The target is a RICIN domain-containing protein from Kitasatospora. Its binding site is a patch of strands and loops where aromatic and aliphatic side chains lie among charged ones.

Target sequence: MPLPLRSGPLRRLAALGTGAAAVGALLLTTAPPAAADRGSDFACDPVDYRIKSSAKPFPNELFLTVALSSWNHGSVIQYQWNAESNQKWKLCRKPLSNGTEQVVFRDTWRQWCLAVDRAGTANGVWLLTVGCDDNWVPDEQKFTLTKLANTNYVAIRAVHSGKWLAAEHYDSNGSQIVQSGAPDLYTLELA

Starting minibinder, 65 residues: MKATPEEMDRIIEVVRQGIIELRRQGLTKEELLDFLERERRANIPNLKNPKYRRKFRDLRDEIEQ

Predicted structure:
């Protein structure tokens, strides 16, 4: 009769240390890729941001917002400011050796990560937020910011596709945010 | 909202810098024209002044060259 294994956790830790590392690494190791990013590789700024589109001036400014309507729930739209948590973002940054950085955006509503839907690469694919995985940050959840010289404007680019964030209907309140071949311009403001 | 002449001059410079940087990033002519059109639309209230309509047209012509 098998197993007086009250050492399930210890056995599991020992197996993980031996089996997972040895088997996974030895069977699947080719050239070592750049290590997959962990959530802890990104350092979050200590403030919340709102992400303002250049499409409309005061008082009709539009901000990146996680949608609450049933038909597009959890997708990202541009919307007039209402100061709710679904319009506020944590920016978490990983510096790169070339002096640029990659950014993960987390909504403050559910603490979910901005992503391109299902890592699609076509123009028009929606942005949404999905549950963050602290052990694995996929490329469709990583973005770069291209700052225009001598301005406060940035263009936001998805790492996996090289496509840019833009509104599907660029001056409309409630327009879906999509990836696009051409960017919209944004400013990052303290929320 | 209508911008002052100084604000419009700054906006035109922002758009020019956008075109320069996005070209460095590898955007095609068609993508640069799409970017310019989006920025032009954001400034429609100010384009009643023909000076600024011409400036946007000049930027388009630069992309198309």
């Amino acid at each position: 009769m098998p197993l007086p294994l009250r050492s399930g956790p210890l056995r599991r830790l020992a197996a993980l240390g031996t089996g997972a590392a040895a088997v996974g690494a030895l069977l699947l190791t080719t050239a070592p890729p750049a290590a997959a990013d962990r959530g802890s590789d990104f350092a979050c700024d200590p403030v919340d941001y709102r992400i303002k589109s250049s499409a409309k001036p005061f008082p009709n400014e539009l901000f990146l917002t996680v949608a609450l309507s049933s038909w597009n729930h959890g997708s990202v739209i541009q919307y007039q400011w209402n100061a709710e948590s679904n319009q506020k973002w944590k920016l978490c940054r990983k510096p790169l050796s070339n002096g640029t950085e990659q950014v993960v955006f987390r909504d403050t509503w559910r603490q979910w990560c901005l992503a391109v839907d299902r890592a699609g690469t076509a123009n028009g694919v929606w942005l949404l937020t999905v549950g963050c995985d602290d052990n694995w940050v996929p490329d469709e959840q990583k973005f770069t910011l291209t700052k225009l010289a001598n301005t406060n404007y940035v263009a936001i680019r998805a790492v996996h596709s090289g496509k840019w964030l833009a509104a599907e209907h660029y001056d409309s309140n409630g327009s879906q945010i999509v990836q696009s071949g051409a960017p919209d311009l944004y400013t990052l403001e303290l929320a | 909202m209508k911008a002052t002449p100084e604000e419009m001059d700054r906006i035109i410079e922002v758009v020019r810098q956008g075109i320069i940087e996005l070209r460095r990033q590898g955007l095609t002519k068609e993508e640069l024209l799409d970017f310019l059109e989006r920025e032009r639309r954001a400034n429609i209230p100010n384009l009643k002044n023909p000076k600024y309509r011409r400036k946007f047209r000049d930027l388009r012509d630069e992309i198309e060259q």

Every structure and every effect on binding described here is computed, not measured.

At the start, the binder's first helix lies against target Thr146, Thr151, Tyr153, Arg157, Trp164 and Pro183. The loop after it meets Trp164 and Ala182. The second helix runs along the target's Gly181 to Leu185 stretch and reaches Ala55, Ala167, Tyr170 and Asp171. Each mutant makes one change to the running best, initially the starting design, and is compared with it.

What does p.Arg38Asn, in the binder's second helix, do to binding?

Prediction: The mutant is a much poorer predicted binder. Arg38 hydrogen-bonds to the backbone of target Ala167, forms a salt bridge with Asp184 and rests against Tyr170. Asparagine keeps only the Tyr170 contact, and binder Asp34 loses touch with target Ala182. The short, neutral amide probably cannot reach arginine's polar partners.

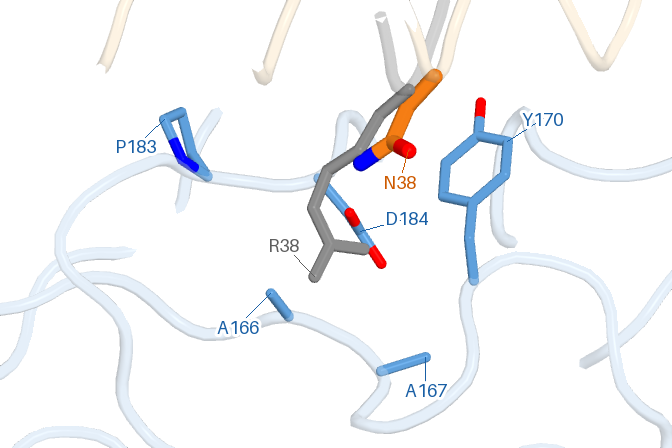
The p.Arg38Asn change, with the old side chain in gray, the new one in orange and target residues, including Ala167, Tyr170 and Asp184, in blue. Each close-up shows one of several predicted models, with close polar atoms joined by dashes; the text follows the consensus of the predictions, so the two can differ.

How does p.Arg41Val, a turn farther along that helix, fare?

Prediction: Predicted affinity is about the same, and the running best stays. Valine preserves arginine's contact with target Tyr170 but gives up its salt bridge to Asp171, which suggests that this charge pair contributes little.

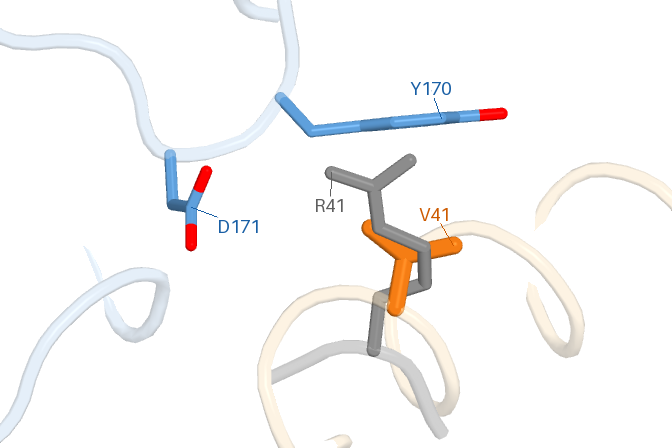
The p.Arg41Val change beside target Tyr170 and Asp171.

What follows when p.Arg38Glu reverses a charge in the second helix?

Prediction: The modelled interaction gets far weaker. Arginine's links to target Ala167, Tyr170 and Asp184 give way to an uncertain binding arrangement, so no new contacts can be assigned. Glutamate would plausibly repel Asp184, and its carboxylate cannot donate a hydrogen bond to the backbone.

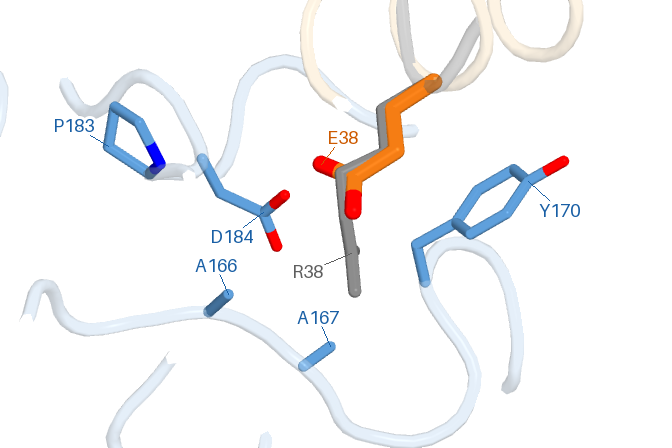
The p.Arg38Glu mutant laid onto the earlier design's pose, near target Ala167, Tyr170 and Asp184.

In the first helix, what is the effect of p.Gln25Met?

Prediction: The mutant is predicted to bind much more weakly. Gln25 hydrogen-bonds to target Arg157 while lying against Trp164. Methionine touches both but makes no hydrogen bond, so nonpolar contact alone seems a poor substitute for the amide.

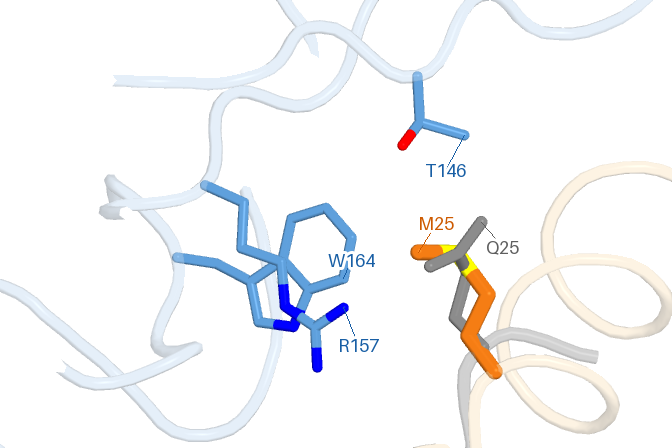
The p.Gln25Met change with target Thr146, Arg157 and Trp164.

What follows when p.Glu39Arg reverses another charge in the second helix?

Prediction: Predicted binding is far stronger, and this mutant becomes the running best. Glu39 only touches target Leu185. Arginine keeps that contact and adds a hydrogen bond to Ser54 and a salt bridge with Asp184. Replacing a negative charge with a positive one near this aspartate probably explains the gain, which comes despite binder Leu27 losing contact with target Ala182.

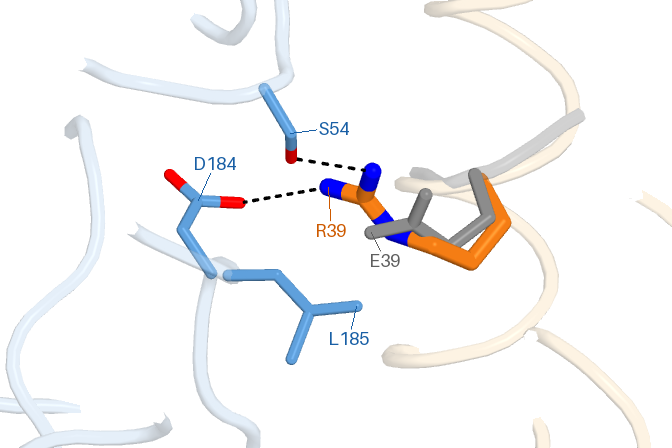
The p.Glu39Arg change with target Ser54, Asp184 and Leu185.

With Arg39 carried forward, how does p.Glu31Asp in the second helix compare?

Prediction: Predicted affinity is lower. Both acids touch target Gly181, but contacts shift elsewhere. Binder Ala42 trades target Ala55 for Tyr170, and binder Glu21 loses the contact with target Leu148 that it has in the running best. The shorter side chain may cause the binder to sit differently.

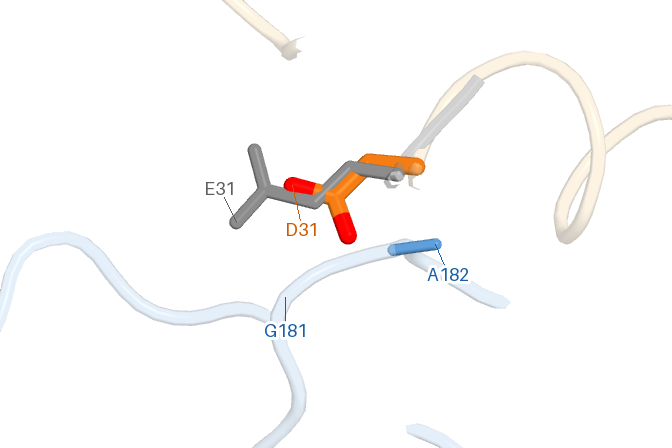
The p.Glu31Asp change next to target Gly181 and Ala182.

What does p.Leu27Gln do in the loop between the first two helices?

Prediction: The modelled interaction gets much weaker. Leucine nestles against target Trp164, whereas glutamine leaves the ring and hydrogen-bonds to Arg157 and the backbone of Gly181. Polar groups must shed water to form such bonds, and these apparently do not repay the lost hydrophobic contact.

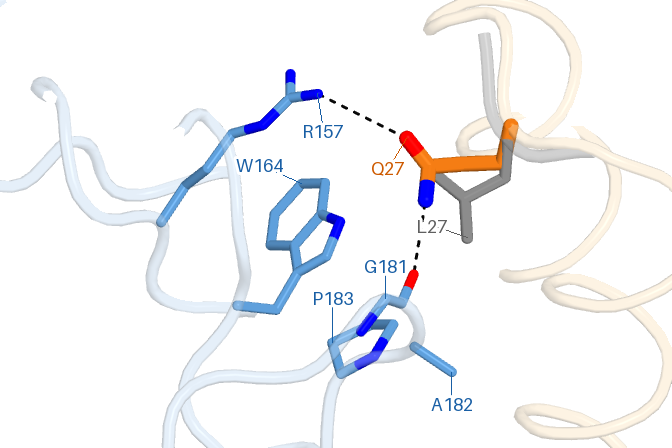
The p.Leu27Gln change among target residues including Arg157, Trp164 and Gly181.

Back in the second helix, what comes of p.Arg41Gln?

Prediction: This mutant is a poorer predicted binder. In the running best, Arg41 touches target Tyr170 but no longer pairs with Asp171, and glutamine touches Tyr170 too. Binder Glu21 loses target Leu148, hinting at a wider shift, but the local contacts do not explain why glutamine costs something when valine in the starting design does not.

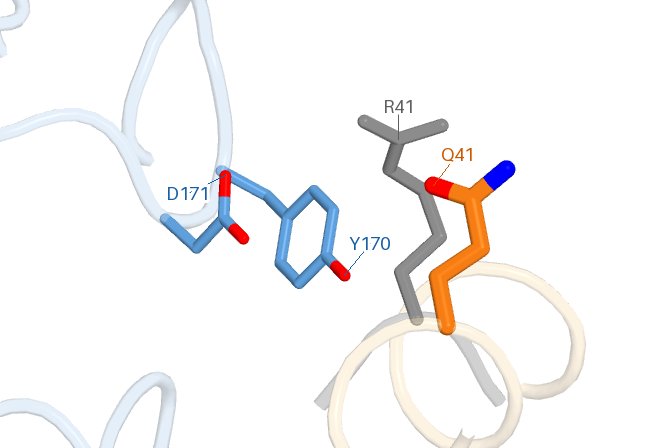
The p.Arg41Gln change beside target Tyr170 and Asp171.

How does binding respond to p.Phe35Arg, in the same helix?

Prediction: Predicted binding is far weaker. Phe35 sits on target Pro183 and Leu185, while the mutant cannot be placed reliably on the target. A charged side chain probably suits this nonpolar surface much less well than an aromatic ring does.

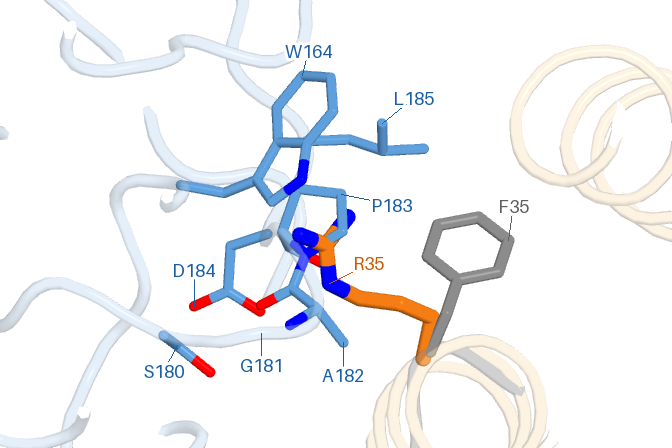
The p.Phe35Arg mutant overlaid on the earlier design's pose, with target Trp164 and Ser180 through Leu185.

What happens with p.Arg38Met, which puts a long, neutral side chain in the second helix?

Prediction: The mutant is predicted to bind more weakly. Methionine exchanges arginine's contacts with target Ala167, Tyr170 and Asp184 for packing against Ala182 and Pro183. Binder Glu21 and Asp34 also part from target Leu148 and Ala182, respectively. The new packing may make up for some of the missing polar bonds.

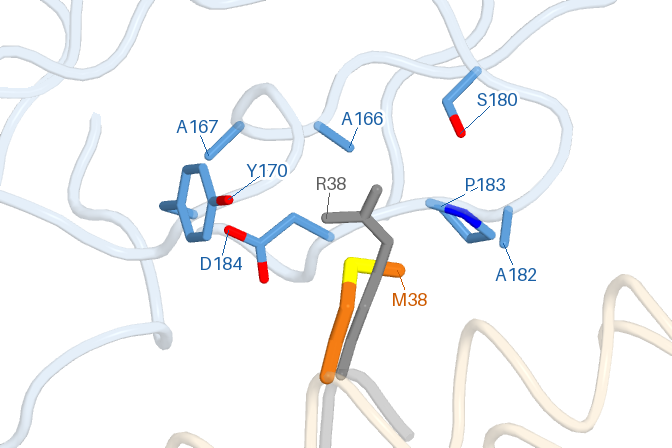
The p.Arg38Met change with target residues including Ala167, Tyr170, Ala182, Pro183 and Asp184.

What about the branched side chain of p.Arg38Leu?

Prediction: Predicted affinity is much lower. Leucine retains target Tyr170 but has neither arginine's polar bonds nor methionine's alternative packing, which may explain the larger drop. Binder Glu21 and Asp34 again lose target Leu148 and Ala182, and binder Ala42 replaces Arg41 against Tyr170.

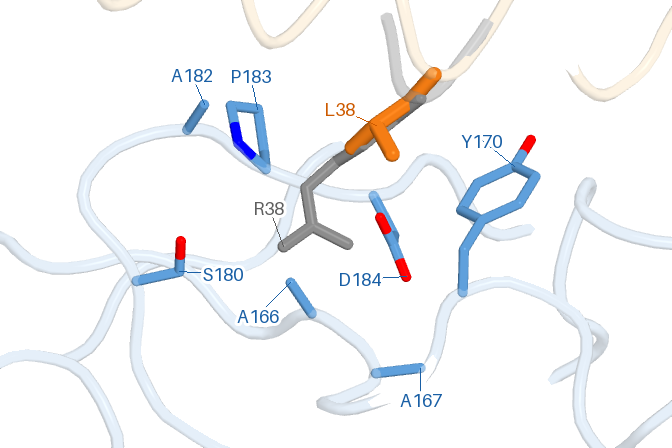
The p.Arg38Leu change near target Ala167, Tyr170, Ala182 and Asp184.

How does p.Glu21His, in the first helix, turn out?

Prediction: It yields a far poorer predicted binder. Glu21 touches target Thr146 and Leu148, while histidine touches only Thr146. The rigid ring may fit less well than flexible glutamate, though the lost contact alone hardly explains so large an effect.

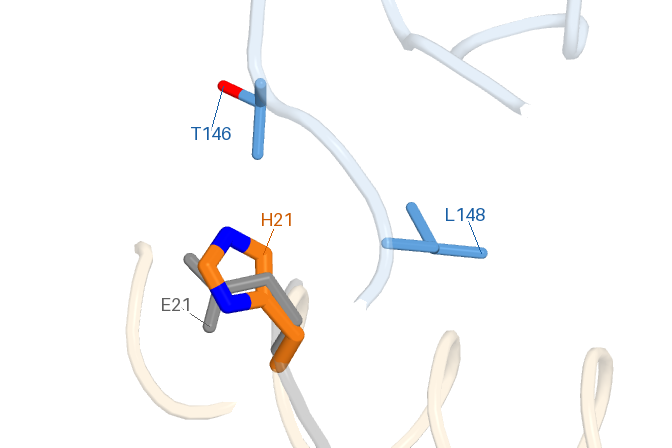
The p.Glu21His change alongside target Thr146 and Leu148.

What is the effect of p.Ile12Phe, earlier in the first helix?

Prediction: The mutant is predicted to bind more tightly and becomes the running best. Neither isoleucine nor phenylalanine makes lasting contact with the target, so the interface contacts do not explain the gain. One possibility is that the larger ring steadies the binder's own fold.

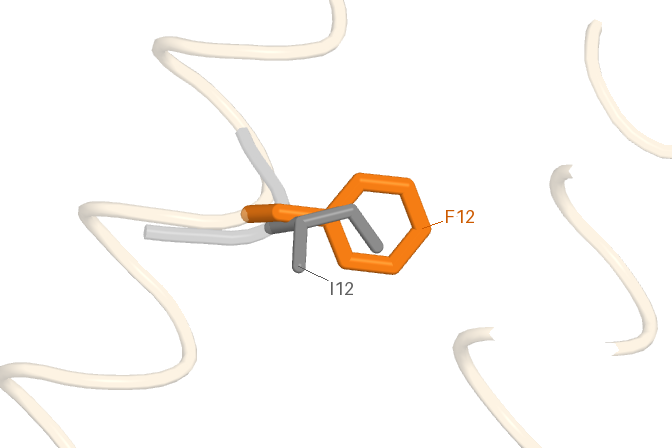
The p.Ile12Phe change, with no target residue close enough to be drawn.

With Phe12 and Arg39 both in place, what does p.Gln25His do in the first helix?

Prediction: The modelled interaction is essentially unchanged, and Gln25 stays. Histidine gives up the hydrogen bond to target Arg157, keeps Trp164 and picks up Thr146. That bond is therefore not indispensable. A polar ring with an added contact may compensate in a way that methionine does not.

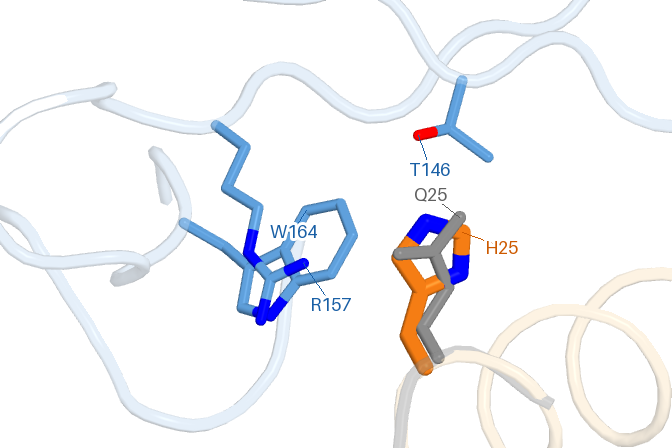
The p.Gln25His change with target Thr146, Arg157 and Trp164.

What comes of placing an aromatic ring in the loop with p.Leu27Tyr?

Prediction: Predicted binding is much weaker. Leucine lies against target Trp164, but the tyrosine mutant has no dependable placement from which to read contacts. Tyrosine may be too bulky or too polar here. Together with the glutamine result, this suggests a preference for a moderately sized aliphatic side chain.

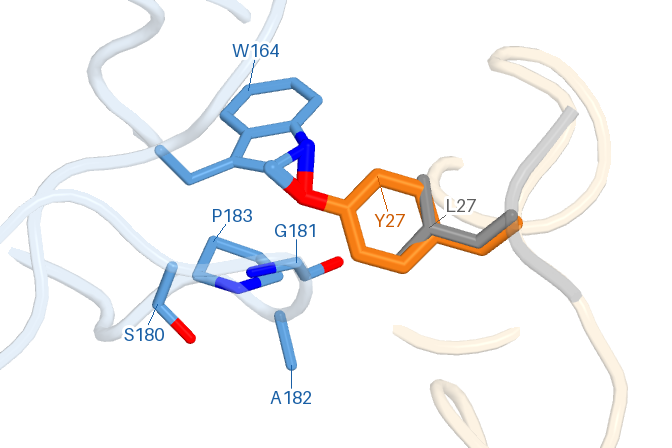
The p.Leu27Tyr mutant superimposed on the earlier design's pose, near target Trp164 and Ser180 through Pro183.

In the third helix, how does p.Phe56Tyr fare?

Prediction: Predicted affinity stays about level, and the change is not kept. Neither ring is in regular contact with the target. Binder Arg39 loses its salt bridge to target Asp184 at no evident cost, so the benefit of Arg39 may also rest on its bond to Ser54 or on the removal of glutamate's charge.

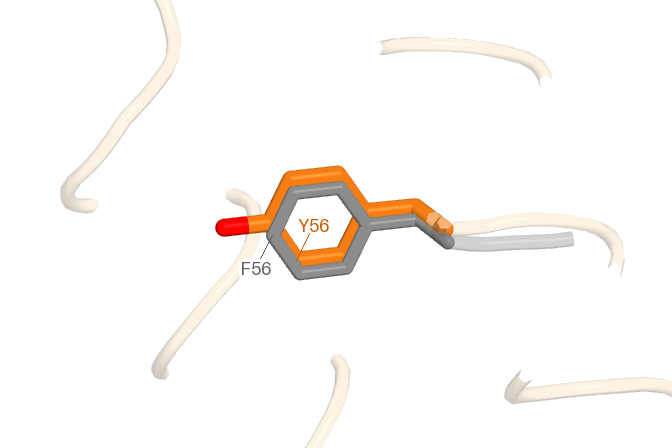
The p.Phe56Tyr change, with no target residue near enough to appear.

The best design overall carries p.Ile12Phe and p.Glu39Arg. It is a far better predicted binder than the starting design, and its interface is modelled with confidence.

Final sequence: MKATPEEMDRIFEVVRQGIIELRRQGLTKEELLDFLERRRRANIPNLKNPKYRRKFRDLRDEIEQ

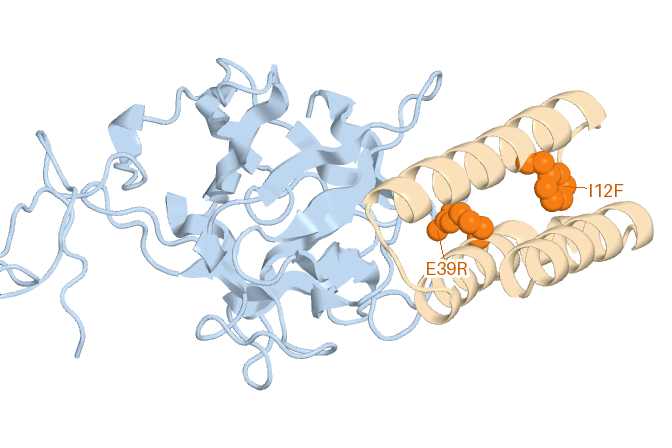
The whole final complex, with the target in pale blue, the binder in pale orange and the side chains from p.Ile12Phe and p.Glu39Arg as orange spheres.

Against this target, the predictions favor long, positively charged side chains facing Asp184. Binder Arg38 pairs with that aspartate while reaching target Ala167 and Tyr170, and it outperforms every replacement tried. Binder Arg39 joins it and also hydrogen-bonds to target Ser54. Nearby, the predictions favor well-fitted hydrophobic groups: aromatic binder Phe35 on target Pro183 and Leu185, and aliphatic binder Leu27 on target Trp164. Binder Val14 and Leu22 add further packing, though neither is tested by a change.

Elsewhere on the binder, the favored choices are glutamine or histidine at position 25, glutamate at 21 and 31, and phenylalanine at 12, away from the interface. Position 56 tolerates tyrosine, and position 41 tolerates valine in the starting design, although glutamine there lowers predicted affinity once Arg39 is present. The changes most to avoid are a short or acidic residue at 38, arginine at 35, a polar or bulky residue at 27, methionine at 25 and histidine at 21.